Interviewer: The starting design is a nanobody against a STAS-like domain-containing protein from Alteromonadales.

Target sequence: MSEGIMEYKINLAKDFSEFPFGRYKDTDGEFTGEAFREDHLRPILIKIKSEDTLLIDLADVAIGIGSSFLNESFAGAVKKGYIDKESFLKILKIKCDDDLYEKEIKEYIIDATMNKNARS

Starting nanobody: QVQLQESGGGLVQAGGSLRLSCAASGGVSDIAIMAWFRQAPGKAREFAAGILVPQGGIDYEDSVKGRFTISRDNAKNTMYLQMNSLKPEDTAVYYCAALSVKKTGGTNKPERNVYWGKGTQVTVSS

Backbone model:
């Protein structure tokens, strides 16, 4: 059973890649939005509770991050049904030096529509 | 070490075209991704287009799709960005970037490094 409030943390550069790139594993290499979503986001999102938080630290990414990566990873989690958009916006915190990505990520989440074939 | 040199920038009227080149030298066999980023005055640097090396997936930022085309000549280790239908908001310094992935001692944690060119100015006037 769950303990008290959990504060999950992912550092994108250190835990995944300094060069996140593209959408799909089978066409765009190993550091894609699909890979980050499935390997790093999903394990947390399927168990996270409304009082918990997930901090995504982007500050150490050596270069900028493309929209395909951000959309496939974050909006993709909603589309796959791992978390609904209201819950995601509540628990998600973004750490970035220039704040541009937080607005972009949240817009992708807001615009996402859950796929009817996603999870049970 | 990977060294990157951009060329092809300049001044062009809106609606015009430019072709940027990025020549890579040094440890080029370890390059896994090459990309173009751009930085307008007073703004954060943003991804424009990227390509897996040797010829793999291609990705574009939404703001340039349909207008920009990335390509690579593997024999010359040179990446290109064909920029068509240019707009004043495309004005920026364009940077070439490369991700190098080098295996060391056969470990499961290969050495990863990001290299940058010095940039080339693109100015689009109305």

How does it sit?

Designer: All structures and outcomes here are computed, not measured. Numbering runs sequentially along each chain, with no antibody scheme.

The binder gathers around the target's Phe19 and Phe21, using Ile33 and Ala35 in CDR1, framework Phe37 and Phe47, and Leu52 and Asp59 in CDR2. In CDR3, Leu99 touches target Phe19 and Phe31, and Arg112 also rests on Phe31. Binder Asp59 and Glu61 hydrogen-bond to target Ser68 and Ser67, respectively. This design is our first reference, and any mutant that improves on the reference replaces it.

Interviewer: Is complex formation favoured or disfavoured by G50D with R112S?

Designer: Strongly disfavoured, the prediction says. Binder Gly50 in CDR2 grazes target Phe21, and Arg112 lies against target Phe31. The mutant has no reliable placement. Aspartate may crowd a charge against a ring, and serine may be too short, but their effects can't be separated.

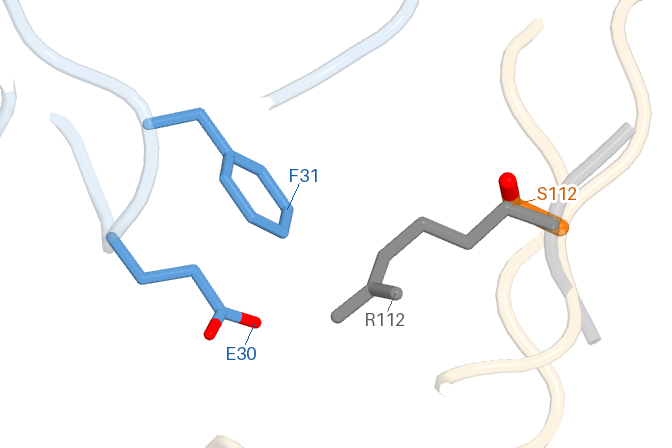
R112S overlaid on the reference pose near target Glu30 and Phe31, with the old side chain gray, the new one orange and target residues blue. Throughout, dashed lines are the polar contacts of just the one model drawn; only those that persist from model to model count as bonds in the text.

Interviewer: Is I33F likely to strengthen binding?

Designer: No, it is predicted to weaken it greatly. Binder Ile33 nestles against target Phe19 and Phe21, and with phenylalanine no convincing complex emerges. Both side chains are hydrophobic, so size or shape is the likely problem.

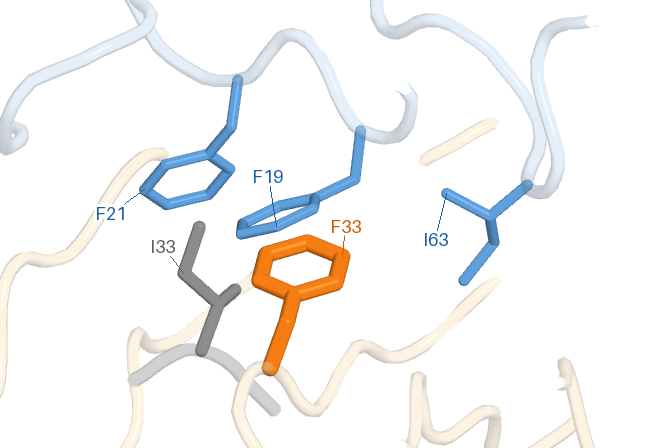
I33F beside target Phe19, Phe21 and Ile63.

Interviewer: Could L99F with P110R weaken the interaction?

Designer: Unlikely; the pair is predicted to strengthen it, and both edits enter the reference. In CDR3, Phe99 keeps leucine's contacts with target Phe19 and Phe31, now ring against ring. Arg110 forms a salt bridge with target Glu30, where proline had no lasting contact. Binder Val101 also reaches target Phe31, Arg112 hydrogen-bonds to the target's Phe16 backbone, and Leu52 trades target Phe21 for Gly29. Either edit could supply the gain.

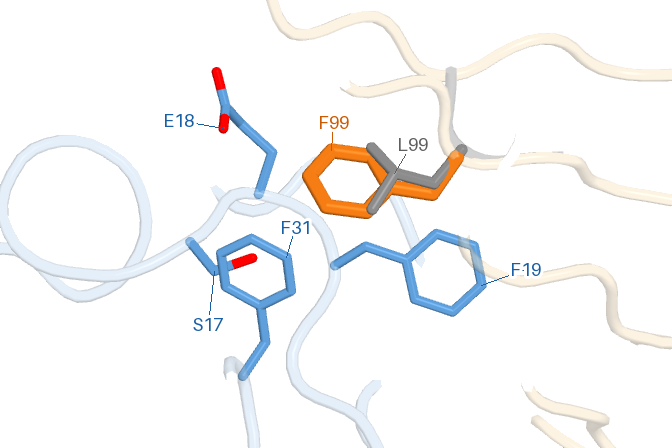
L99F beside target Phe19 and Phe31.

Interviewer: Can the mutant with I58N and R112Y out-bind the reference?

Designer: No, it falls short in the prediction. CDR2 position 58 only brushes target Asp28 either way. Tyr112 skims target Glu18, giving up arginine's Phe16 bond and Phe31 contact, and binder Val101 also leaves Phe31. Neither edit can be blamed alone.

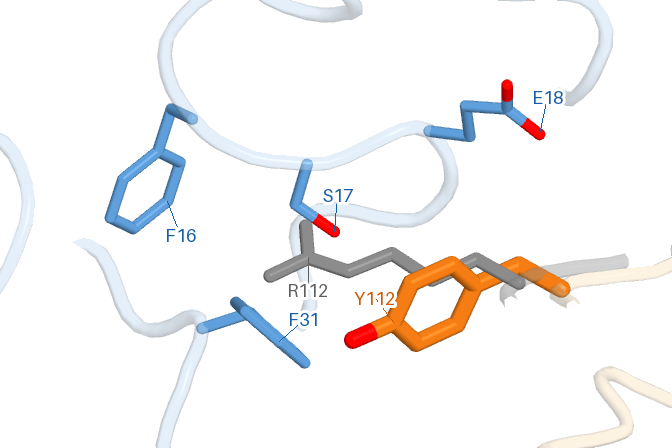
R112Y near target Phe16, Glu18 and Phe31.

Interviewer: Does A97F with F99Y improve complementarity?

Designer: No, modelled binding worsens sharply. In CDR3, Ala97 scarcely reaches target Phe19, whereas Phe97 presses on it and on target Ile63. Meanwhile binder Ala35 loses Phe19, and Tyr99 and Val101 are both off target Phe31. The added bulk may displace its neighbours.

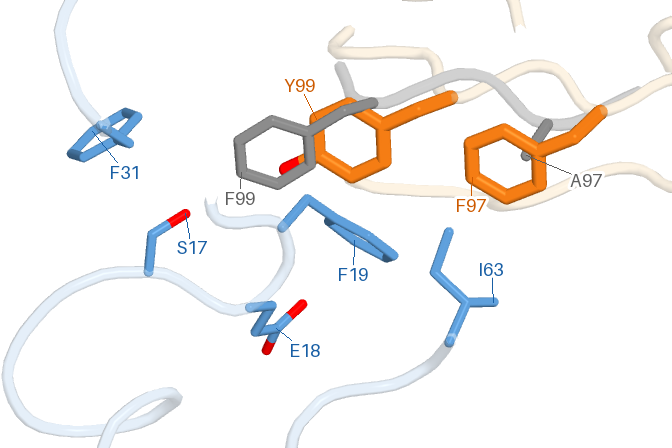
A97F and F99Y among target Phe19, Phe31 and Ile63.

Interviewer: Does Q55L weaken or strengthen the association?

Designer: It is predicted to weaken it. Neither glutamine nor leucine at this CDR2 position keeps hold of the target, so the contacts don't explain the loss.

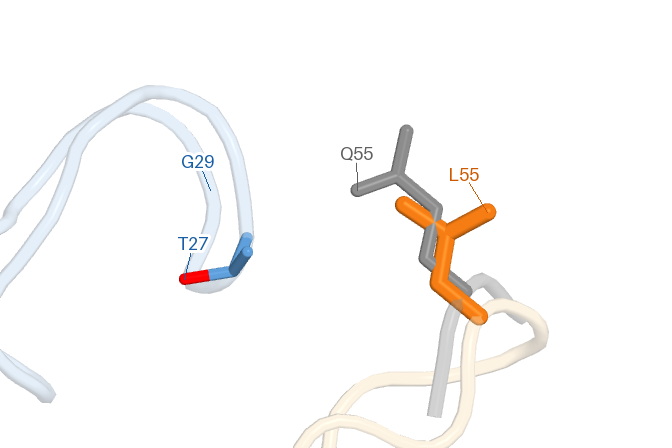
Q55L near target Thr27 and Gly29.

Interviewer: Do A35L and F99L favour or disfavour complex formation?

Designer: They are computed to disfavour it heavily. The binder shifts: position 35 moves from target Phe19 to Ile63, and position 99 swaps target Phe31 for Ile63. Binder Ile33 loses target Phe21, and Phe37 loses target Phe19 and Gly64. A new salt bridge from Arg112 to target Glu18 doesn't compensate. Leucine may be too large for position 35, though both edits could contribute.

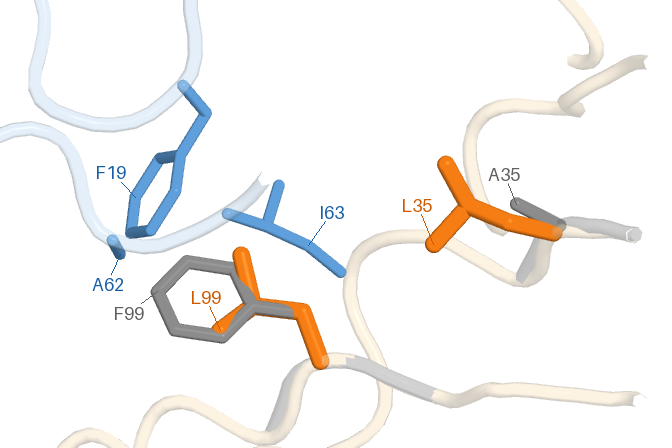
A35L and F99L near target Phe19, Ala62 and Ile63, with the old binder overlaid on the new pose.

Interviewer: Is I51T likely to strengthen binding?

Designer: Yes, that is the prediction, and Thr51 joins the reference. Both side chains at this CDR2 position merely graze target Phe21, while neighbouring Leu52 returns from target Gly29 to Phe21. The smaller, more polar threonine may let the loop settle differently, but the contacts give no clear reason.

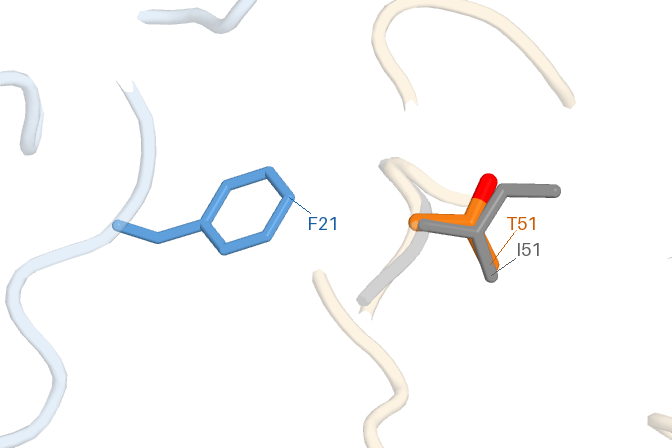
I51T beside target Phe21.

Interviewer: Could I33Y with V114L weaken the interaction?

Designer: Yes, a large loss is predicted. Binder Ile33 touches target Phe19 and Phe21, and Val114 in CDR3 now rests on Phe19 too. The mutant can't be placed with confidence. That echoes I33F and suggests a ring fits poorly at 33, although Leu114 may add crowding.

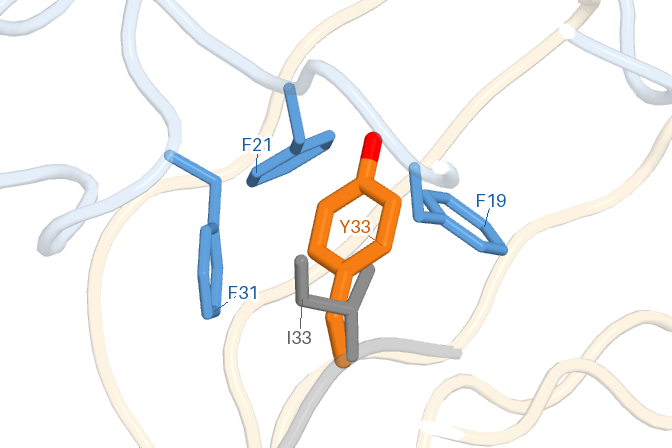
I33Y overlaid on the reference pose near target Phe19, Phe21 and Phe31.

Interviewer: Can T51I with R110K out-bind the reference?

Designer: No, its predicted binding falls far short. Binder position 51 still just brushes target Phe21, but the edit undoes an earlier gain. Lys110 keeps the positive charge yet loses the bridge to target Glu30, perhaps lacking arginine's reach and forked tip. Binder Ala97, Val101 and Arg112 also let go of target Phe19, Phe31 and Phe16, respectively.

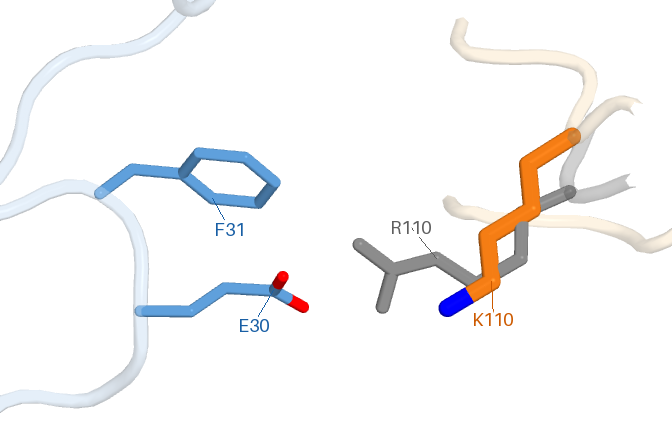
R110K near target Glu30 and Phe31.

Interviewer: Do F99M and V114S improve the fit?

Designer: No, computed binding is much worse. Met99 still touches target Phe19 and Phe31, but without a ring. Ser114 exchanges valine's contact with Phe19 for a hydrogen bond to target Glu18, and binder Arg112 loses its bond to target Phe16. The new polar contact seems a poor substitute for snug hydrophobic packing.

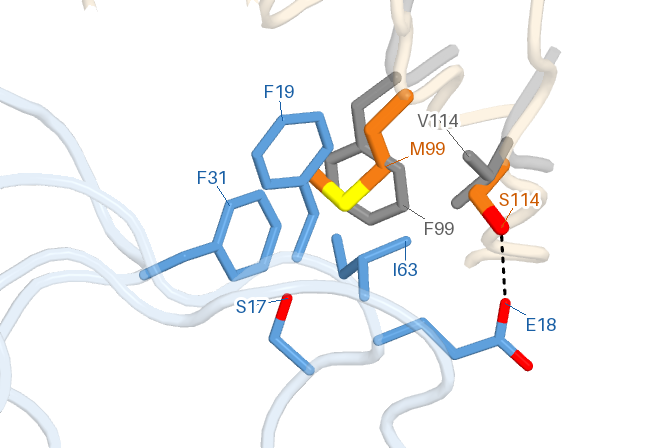
F99M and V114S beside target Glu18, Phe19 and Phe31.

Interviewer: Does K109R weaken or strengthen the association?

Designer: Neither; predicted binding is about the same, so Lys109 stays. Neither side chain at this CDR3 position steadily engages the target, and the charge is preserved.

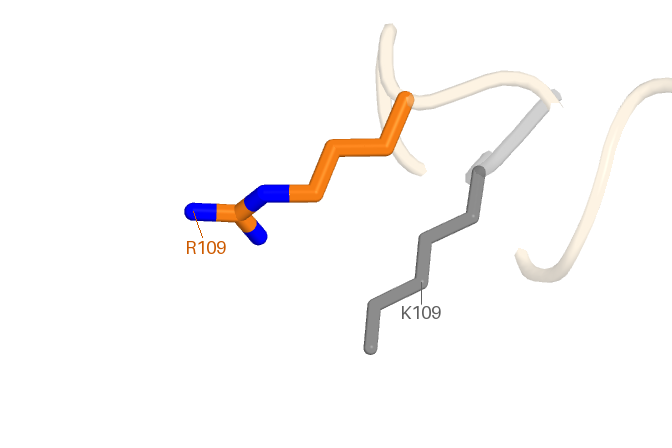
K109R, with no target residue close enough to draw.

Interviewer: Is complex formation favoured by D59E with F99L?

Designer: No, it is predicted to be strongly disfavoured. Glu59 stays against target Phe21 but loses aspartate's hydrogen bond to target Ser68, possibly because the longer chain misplaces the carboxylate. Leu99 still meets target Phe19 and Phe31, though losing the ring may also cost something.

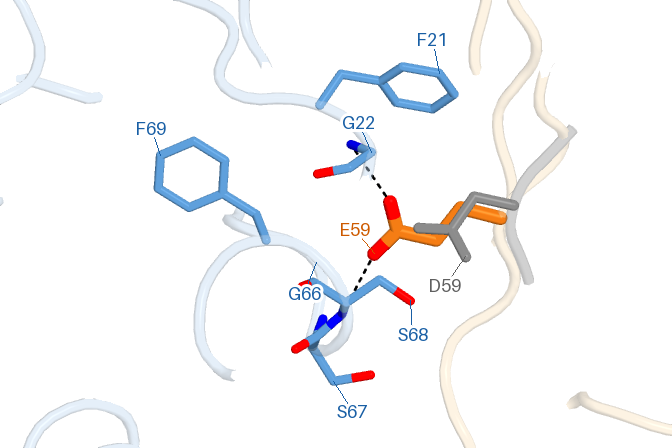
D59E near target Phe21, Ser67 and Ser68.

Interviewer: Are A98Y and R110V likely to strengthen binding?

Designer: No, they are expected to weaken it greatly. In CDR3, Ala98 skims target Phe19, while Tyr98 finds no stable partner. Val110 touches target Phe31 but cannot form the salt bridge to Glu30. Binder Phe99 also slips from Phe31 to target Ile63, and Ala97 leaves Phe19, suggesting a disturbed loop as well as a lost charge pair.

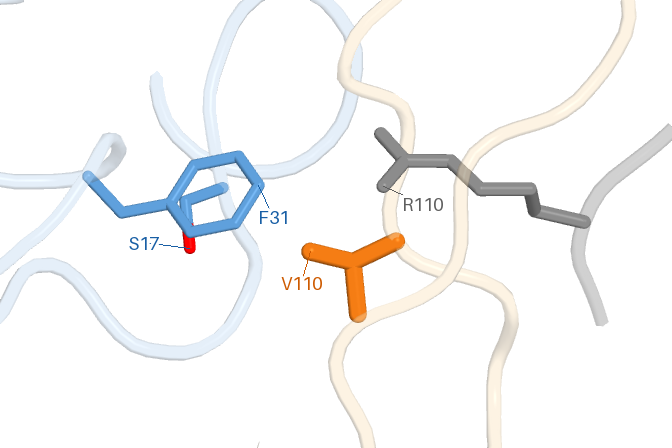
R110V near target Ser17 and Phe31, with the old binder overlaid on the new pose.

Interviewer: Could I33E weaken the interaction?

Designer: Yes, severely, according to the prediction. No dependable binding arrangement remains. Replacing isoleucine would put a negative charge against target Phe19 and Phe21, which probably offer little in return for the water it must shed.

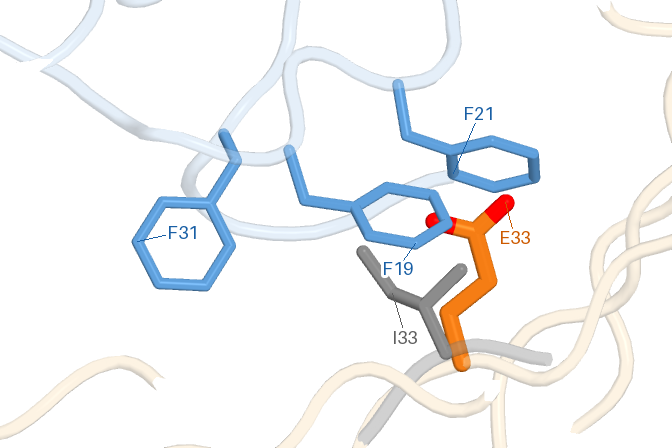
I33E overlaid on the reference pose near target Phe19, Phe21 and Phe31.

Interviewer: Can L52S with Q55L out-bind the reference?

Designer: Yes, it is predicted to, and both edits are kept. Ser52 gives up target Phe21 but stays against Asp28, and Leu55 settles on target Thr27, where glutamine had no firm contact. Since Q55L alone was unfavourable, the smaller serine may help CDR2 bring leucine in. However, L52S never appears alone, and the reference has since acquired Thr51.

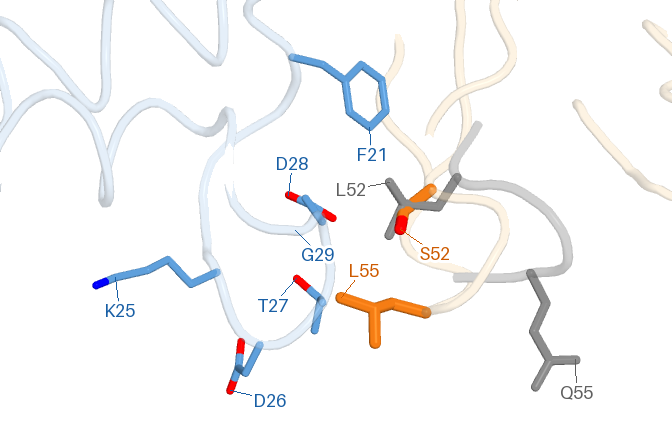
L52S and Q55L beside target Phe21, Thr27 and Asp28.

Interviewer: Does F99Y with R112Y improve complementarity?

Designer: No, modelled binding is essentially unchanged, and the reference stands. Tyr99 retains target Phe19 and Phe31, while Tyr112 keeps Phe31 without arginine's bond to target Phe16. This tolerance casts suspicion on their earlier partners, A97F and I58N, although the surrounding sequence now differs.

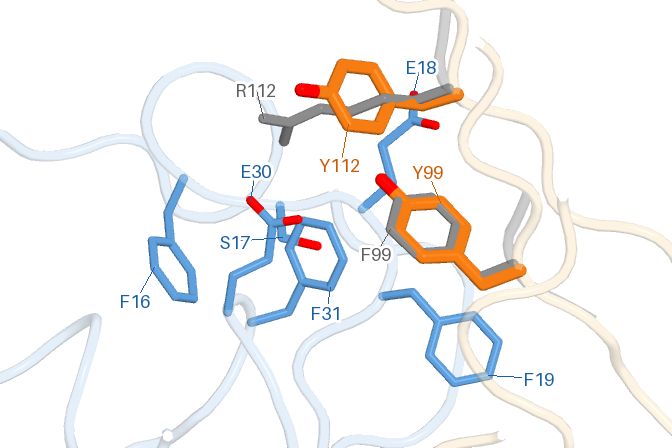
F99Y and R112Y near target Phe16, Phe19 and Phe31.

Interviewer: Does G50Y with V114A weaken or strengthen the association?

Designer: It weakens the predicted association greatly, leaving no trustworthy placement. Binder Gly50 lies close to target Phe21, probably with little room for tyrosine, while alanine would trim Val114's contact with target Phe19. Either could be responsible.

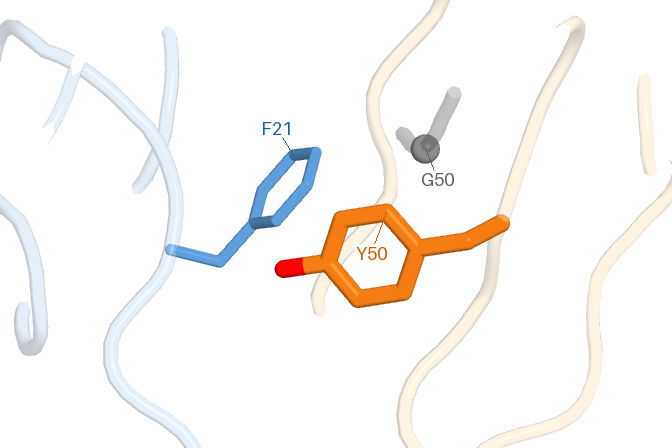
G50Y beside target Phe21.

Interviewer: Which design comes out best overall?

Designer: The one carrying I51T, L52S, Q55L, L99F and P110R. It is predicted to bind far better than the start, with a confidently modelled interface.

Its sequence: QVQLQESGGGLVQAGGSLRLSCAASGGVSDIAIMAWFRQAPGKAREFAAGTSVPLGGIDYEDSVKGRFTISRDNAKNTMYLQMNSLKPEDTAVYYCAAFSVKKTGGTNKRERNVYWGKGTQVTVSS

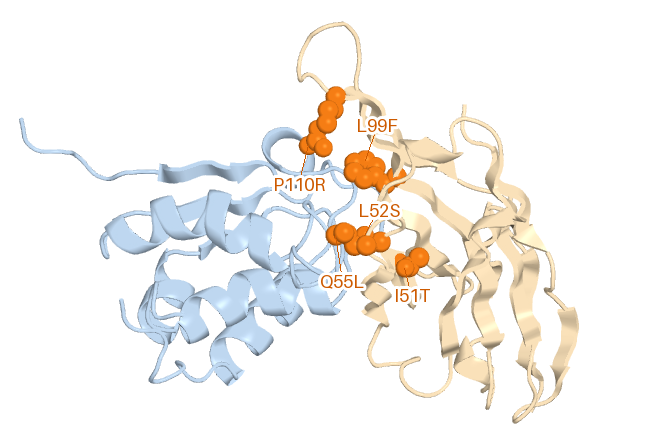
The final complex, with the target pale blue, the binder pale orange and side chains that differ from the start as orange spheres.

Interviewer: What does this target want from a binder?

Designer: The predictions favour a close hydrophobic fit around target Phe19, Phe21 and Phe31. On the binder, that means isoleucine at 33, an aromatic ring at 99, valines at 101 and 114, and small residues at 35, 50 and 97. Framework Phe37, Phe47 and Trp116 extend that surface over the target's Ile63 to Gly66 loop.

Around this core, they favour polar side chains of suitable length: Arg110 for target Glu30, Asp59 for target Ser68, and the unchanged Glu61 for target Ser67. Binder Ser52 and Leu55 together suit target Asp28 and Thr27, with Thr51 beside them.

They argue against rings or negative charge at binder position 33. Less certainly, because those edits come in pairs, they also discourage bulk at 35, 50 and 97, replacing Val114, and giving up the contacts with target Glu30 or Ser68, even for a side chain of the same charge.